Scientist: The target is a bacterial HicA family addiction module toxin: MTYTELTRKLRALGCEFMRPSRGSHEIWHNPRVNKSAAIPHHSGDIPKGTLHVILKQLKISREQIEKA

The starting binder is a nanobody, numbered sequentially rather than by an antibody scheme: ELQLVESGGGLVQAGGSLTVSCAASGDISSIDTMGWSRQAPGKERELVAEIDSGGSIYYADTVKGRFTISRDNAKNTLYLQMNSLKPEDTAMYYCAALTKILKHAYLVHWGQGTQVTVSG

In silico complex, binder last:
């Protein structure tokens, strides 16, 4: 799953871009649970372990992101 | 567990100065980057200043030359010295820490925030 695919799905689930961070990371926020995650903005696929950490921190299930 | 506790917010007149602090405690060994963000009512949270483990510093253009970020590693405390304050600096100021858990994965930790109000 790429940055573009992930961020499109996160927006569909109600998450929003909050601010940039160092290392080409962006801080995204899920207002429903008041949680944030750092998302790498690089070309190519997001590593599966990184994607798992992002979803866990945002309180988004794998089923939710797949259906989005 | 990593805890971040901000302090030092308050009411200050335009042109004045204020220093806010963020004390980090708990699992601090994995902290890679610390910074300050702020959020005014009805606005998005914006990055103010950030310092990484190598000591590289970033400032937003809106605060450059007026604000100074520093970190005391012995006390595990992050500071933001704010000078020449303006009413538009009025916001809740949040400490953030990014902790590295994988090569390309970070957890984001926020403090509860400290209110800075600039009357003018």
């Amino acid at each position: 799953m790429t940055y573009t695919e992930l961020t499109r799905k996160l927006r569909a689930l109600g998450c929003e871009f909050m601010r940039p961070s160092r290392g080409s990371h962006e801080i995204w926020h899920n207002p429903r649970v008041n949680k944030s995650a750092a998302i790498p903005h690089h070309s190519g696929d997001i590593p599966k372990g990184t994607l798992h950490v992002i979803l866990k921190q945002l309180k988004i299930s794998r089923e939710q992101i797949e259906k989005a | 567990e990593l805890q971040l506790v901000e302090s030092g917010g308050g009411l200050v007149q335009a042109g004045g100065s204020l220093t806010v602090s963020c004390a980090a405690s708990g699992d601090i060994s994995s902290i890679d980057t610390m910074g300050w963000s702020r959020q005014a009512p009805g606005k998005e949270r914006e990055l103010v200043a950030e310092i990484d483990s190598g000591g590289s510093i970033y400032y937003a253009d809106t605060v450059k030359g007026r604000f100074t970020i520093s970190r005391d590693n012995a006390k595990n405390t992050l500071y933001l010295q704010m000078n020449s304050l303006k009413p538009e600096d009025t916001a809740m100021y949040y400490c953030a820490a990014l902790t590295k858990i994988l090569k390309h994965a970070y957890l984001v930790h926020w403090g509860q925030g400290t209110q800075v109000t600039v009357s003018g």

Where do they meet?

Colleague: The binder's CDR3 loop lies across the target's strands, at His25 and Ser36 to Ala38, and a helical stretch bearing Gly49, Thr50, Val53 and Gln57. CDR2 faces target Arg19 and Arg22, while the framework covers target Met18. All structures and binding verdicts here are computed, not measured. Each design builds on, and is compared with, the best design so far.

Scientist: In CDR3, Ala96 grazes target Arg19, and Leu98 grazes target Ser21 and Ile27. Does A96Q+L98N compromise recognition?

Colleague: Yes, predicted recognition is compromised, and no reliable pose emerges. Polar amides may suit these nonpolar positions poorly, though neither substitution can be blamed alone.

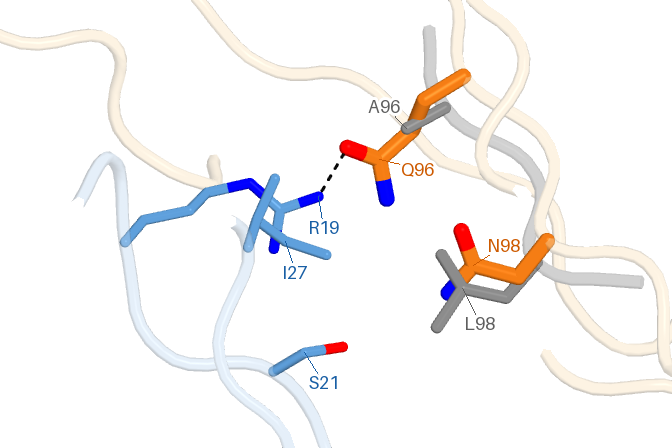
L98N and A96Q near target Arg19, Ser21 and Ile27, with old side chains gray, new ones orange and target residues blue. Here and below, any dashes link polar atoms that lie close in one sampled model; the discussion ignores those that don't recur across predictions.

Scientist: Binder Asp52 forms a salt bridge with target Arg22, Ala105 rests on target Thr50 and Val53, and Tyr106 on target His25. Is binding increased, decreased or unchanged by D52Q+A105S+Y106S?

Colleague: Decreased, in the prediction. The new contacts are uncertain, but giving up a charge, an aromatic ring and a nonpolar contact together could explain it.

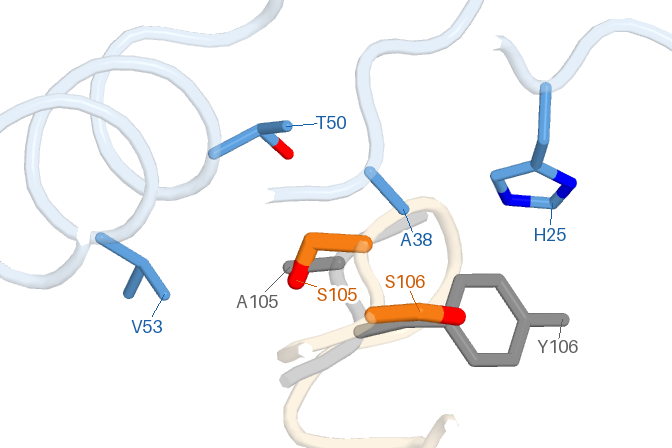
Y106S and A105S with target His25, Ala38, Thr50 and Val53.

Scientist: Binder Ser56 brushes target Arg22. Binder Val108 lies against target Ser36, Ala37 and Ala38, with a backbone hydrogen bond to Gln57. Does S56R+V108R improve recognition?

Colleague: No, predicted recognition worsens, with no dependable pose. Arginine may be too long for valine's place, and both new charges would approach an arginine-rich surface.

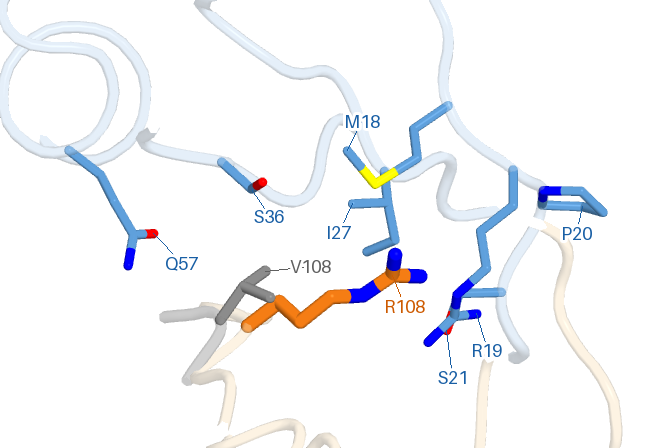
V108R overlaid on the earlier pose, with target Met18, Arg19, Ile27, Ser36 and Gln57.

Scientist: Take binder Leu98 alone, with its light contact to target Ser21 and Ile27. Would I regret ordering L98D?

Colleague: Probably; predicted binding gets worse, and the placement is unclear. Despite the target arginines nearby, I infer that this position prefers a hydrophobic side chain to a carboxylate, which is costly to strip of water.

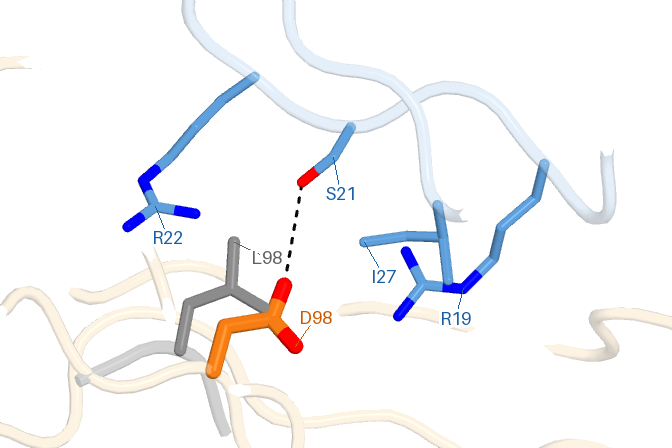
L98D with target Arg19, Ser21, Arg22 and Ile27.

Scientist: Binder Glu50 pairs with target Arg19 and hydrogen-bonds to Ser21. Binder Asp52 pairs with target Arg22, and His104 skims target His25, Pro40 and Thr50. Does E50S+D52W+H104I hurt or help?

Colleague: Neither; predicted binding is about the same, so the starting design stays. Both acids are gone, and perhaps the hydrophobic additions compensate, but without a trustworthy pose the contacts offer no explanation.

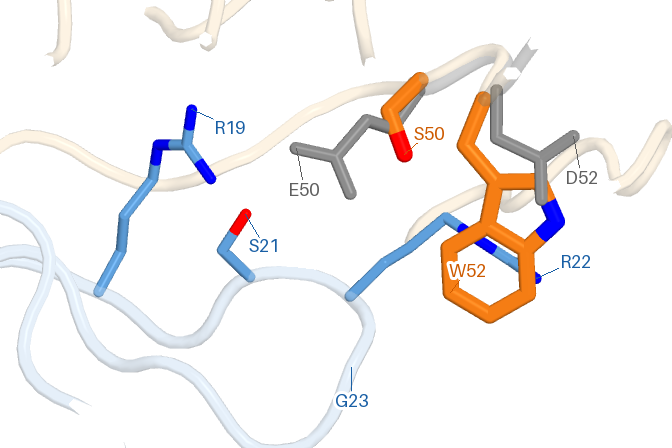
D52W and E50S overlaid on the earlier pose, with target Arg19, Ser21, Arg22 and Gly23.

Scientist: H104D changes only that binder histidine, loosely touching target His25, Pro40 and Thr50. Which binds more strongly, this variant or the starting design?

Colleague: The variant is predicted to be stronger and becomes the best design so far. Asp104 makes a backbone hydrogen bond to target His25. A small acidic side chain may settle more easily beside the target's histidines.

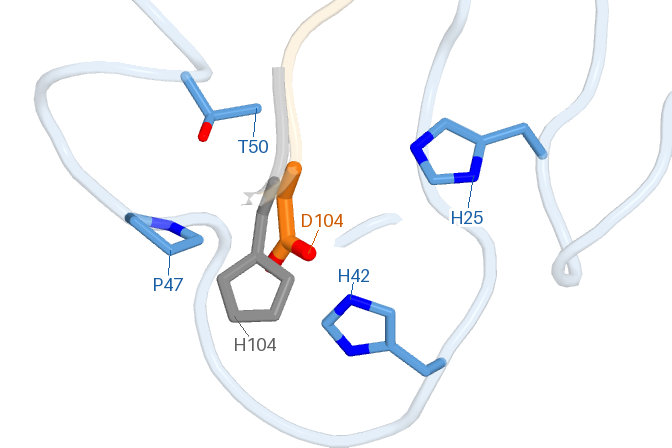
H104D with target His25, His42, Pro47 and Thr50.

Scientist: Asp32 in CDR1 has no steady contact, binder Leu102 rests on target Gly49, and Ala105 on target Thr50 and Val53. Does D32Q+L102R+A105L compromise recognition?

Colleague: No, predicted recognition improves, and all three carry forward. Gln32 stays out of steady contact, Arg102 grazes target Gly49 and Thr50, and Leu105 meets target Val53. Elsewhere, binder Arg45 gains a hydrogen bond to target Asn34 and Leu98 settles against target Arg22, while Glu50 loses its bond to target Ser21. Leucine may cover the helix better than alanine, but its contribution isn't isolated.

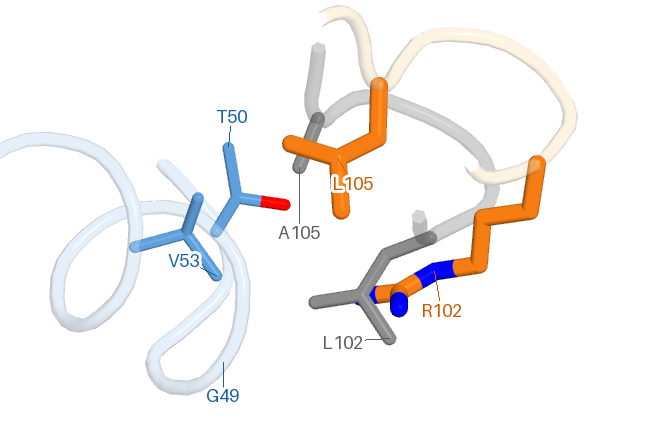
A105L and L102R with target Gly49, Thr50 and Val53.

Scientist: Binder Asp52 now only brushes target Arg22, Leu98 leans on that arginine, and Tyr106 on target His25. How would you classify the effect of D52K+L98R+Y106F?

Colleague: Predicted binding is greatly decreased, with no settled pose. Two positive charges near target Arg22 probably repel it; the cost of losing tyrosine's hydroxyl can't be separated out.

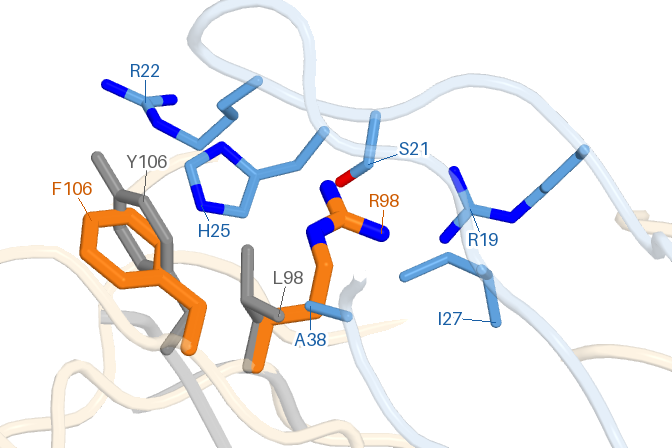
Y106F and L98R overlaid on the earlier pose, with target Arg19, Arg22, His25 and Ala38.

Scientist: L98R+D104S+L105E replaces binder residues contacting target Arg22, His25 and Val53, respectively. Does it confer improved recognition?

Colleague: No, predicted recognition worsens sharply. The geometry is unresolved, but arginine beside arginine and glutamate against valine both look mismatched, and the aspartate is lost too.

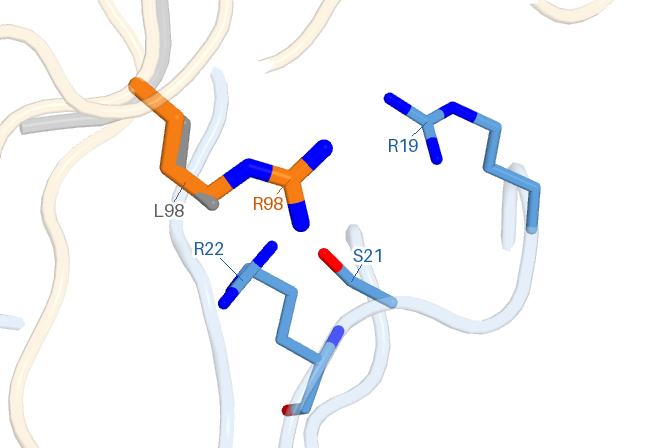
L98R overlaid on the earlier pose, with target Arg19, Ser21 and Arg22.

Scientist: Binder Asp104 sits against target His25 and makes that backbone hydrogen bond. Is the reversion D104H something I'd regret ordering?

Colleague: Probably; computed binding gets worse. His104 keeps the backbone bond but packs less against target His25, and binder Leu98 shifts from target Arg22 to Ile27. So aspartate's advantage seems to involve its size or charge, beyond that bond.

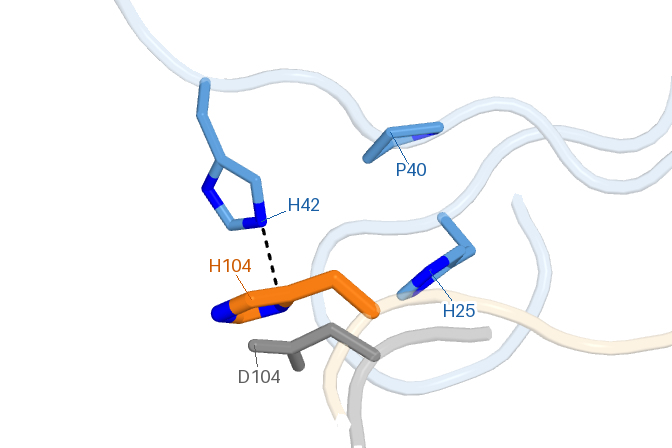
D104H with target His25, Pro40 and His42.

Scientist: Binder Asp52 lightly touches target Arg22, Arg102 skims target Gly49 and Thr50, and Tyr106 lies on target His25. Does D52T+R102E+Y106I hurt or help?

Colleague: It hurts predicted binding badly. Thr52 still grazes target Arg22, Glu102 has no steady contact, and Ile106 meets target His25 and Ala38. Binder Val108 gains target Ile27, while Leu98 loses its packing against target Arg22. The lost ring or the charge reversal may matter, but the contacts don't explain so large a drop.

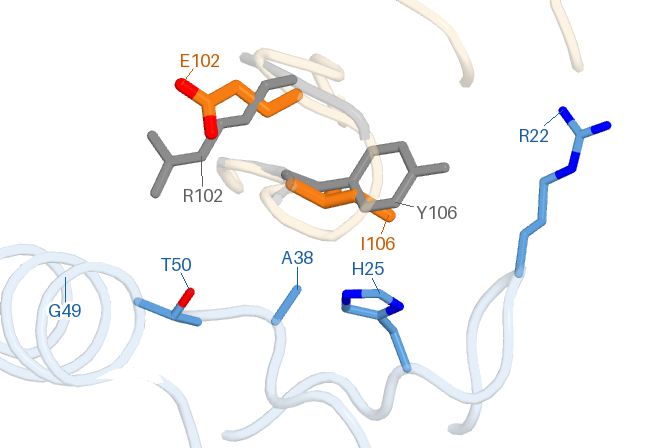
Y106I and R102E with target Arg22, His25, Ala38, Gly49 and Thr50.

Scientist: Binder Glu50 has its salt bridge to target Arg19, and Asp104 its contact with target His25. How does E50Y+D104H rank against the best design so far?

Colleague: The best design so far is predicted to bind far more strongly, and the variant has no reliable pose. D104H is unfavorable alone, and removing the salt bridge plausibly adds to the cost.

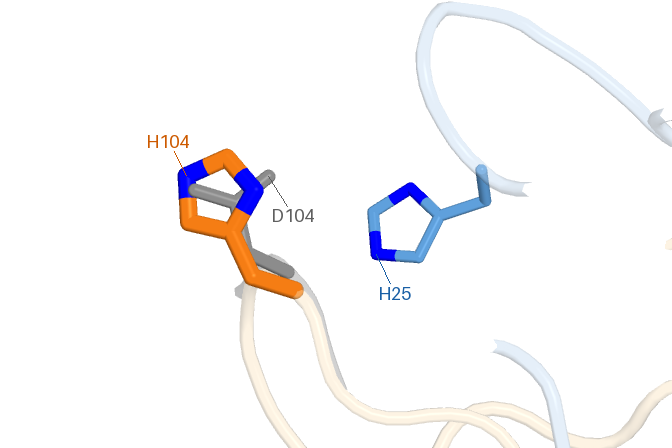
D104H with target His25.

Scientist: Binder Val108 touches target Ser36 and Ala37, with its backbone bond to Gln57, while Asp104 adjoins target His25. Does D104K+V108W compromise recognition?

Colleague: Yes, severely, in the prediction. The new contacts can't be assigned, but lysine reverses a seemingly useful charge, and tryptophan may be too bulky to lie against the strand.

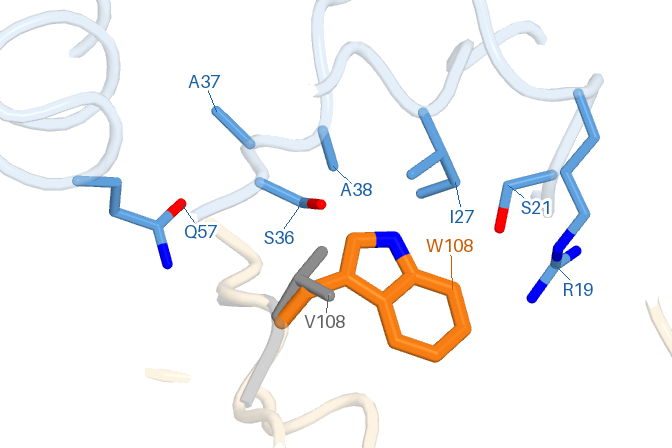
V108W overlaid on the earlier pose, with target Ile27, Ser36, Ala37, Ala38 and Gln57.

Scientist: Tyr58 in CDR2 makes no lasting contact with the target. Does Y58K leave binding increased, decreased or unchanged?

Colleague: Increased, as modelled, so Y58K is kept. Lys58 makes no lasting contact either, which leaves the gain unexplained by the interface.

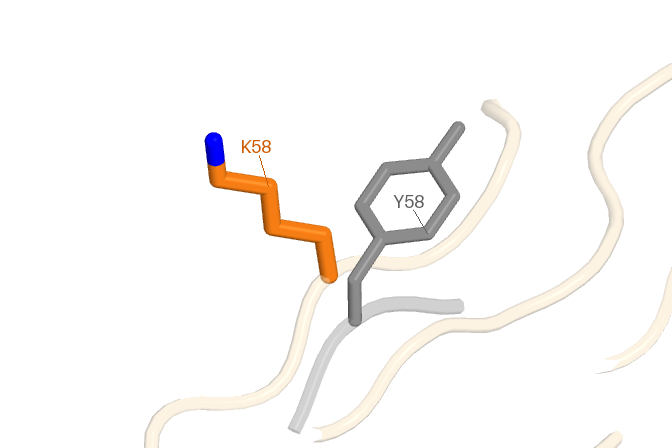
Y58K, with no target residue close enough to be drawn.

Scientist: Binder Leu98 rests against target Arg22, while Ile101, initially on target Val53, now has no steady partner. Does L98I+I101L improve recognition?

Colleague: Yes, predicted recognition improves, and both carry forward. Ile98 lightly touches target Arg19, Ser21 and Ile27, Leu101 has no steady partner, and binder Leu105 adds packing on target Thr50. Changing the branching while staying hydrophobic may seat the loop better, though either substitution could be responsible.

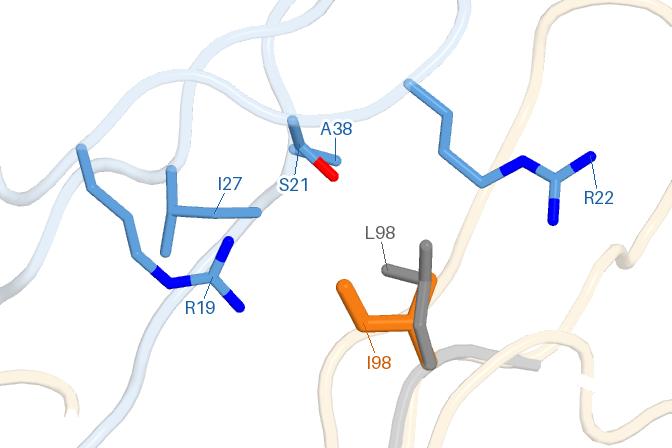
L98I with target Arg19, Ser21, Arg22, Ile27 and Ala38.

Scientist: Binder Leu107 lies against target Gln57. Would I regret ordering L107Y?

Colleague: Probably; binding is expected to weaken, so leucine stays. Tyr107 reaches target Val53 as well as Gln57, so lost contact isn't the explanation. The rigid ring may fit the helix less comfortably.

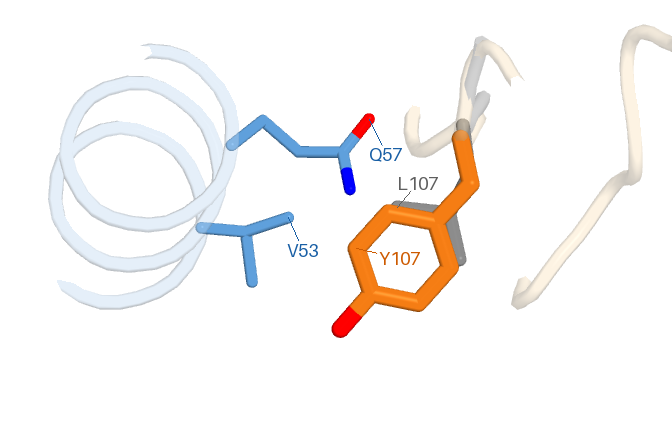
L107Y with target Val53 and Gln57.

Scientist: Binder Leu105 covers target Thr50 and Val53, Tyr106 meets target His25, and Val108 spans target Ser36 to Ala38, with its backbone bond to Gln57. Does L105H+Y106S+V108Y hurt or help?

Colleague: It hurts predicted binding greatly, leaving no credible pose. It likely disturbs three packing contacts at once, making the first more polar, shrinking the second and crowding the third.

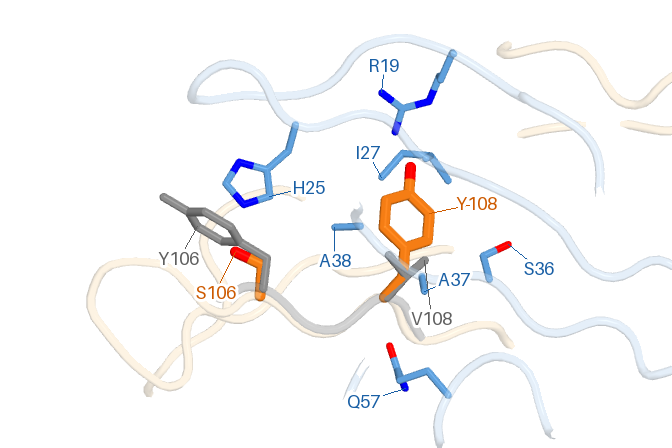
V108Y and Y106S overlaid on the earlier pose, with target His25, Ser36, Ala37, Ala38 and Gln57.

Scientist: Which design is best overall?

Colleague: The one carrying D32Q+Y58K+L98I+I101L+L102R+H104D+A105L, with a confidently modelled interface and far better predicted binding than the start: ELQLVESGGGLVQAGGSLTVSCAASGDISSIQTMGWSRQAPGKERELVAEIDSGGSIKYADTVKGRFTISRDNAKNTLYLQMNSLKPEDTAMYYCAAITKLRKDLYLVHWGQGTQVTVSG

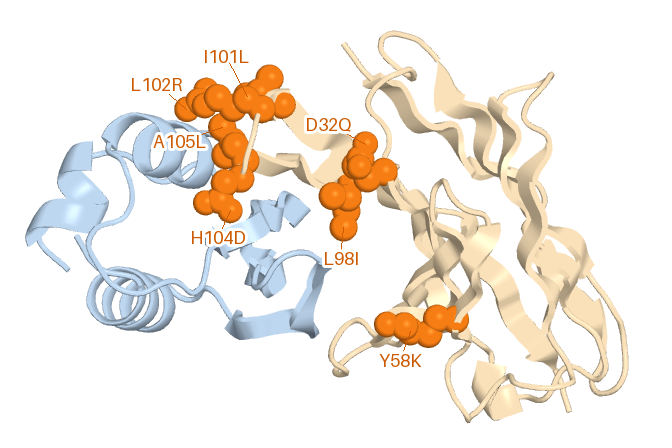
The whole final complex, with the target pale blue, the binder pale orange and side chains that differ from the start as orange spheres.

Scientist: So what does this target want from a binder?

Colleague: The predictions favor a small acid followed by a snug, largely hydrophobic stretch of CDR3. Binder Asp104 has the clearest support, from both its introduction and its reversion; in the final complex it has a backbone hydrogen bond to target His25 and a hydrogen bond to target His42. After it, Leu105 covers target Thr50 and Val53, aromatic Tyr106 meets target His25, Leu107 lies on target Gln57, and compact Val108 fits target Ser36 to Ala38. Binder position 98 favors an aliphatic side chain.

Around that core, binder Glu50 pairs with target Arg19, although one combination drops it without a net predicted loss. In the framework, Leu47 also contacts that arginine, while Arg45 and Trp110 cover target Met18 and hydrogen-bond to target Asn34 and Ser36, respectively; alternatives at those three positions are untested.

On the binder, the predictions argue against aspartate at 98, histidine at 104 and tyrosine at 107. Less directly, since the evidence comes from combined substitutions, they discourage other polar or charged residues at 98, polar residues at 105, replacing Tyr106, and bulky side chains at 108.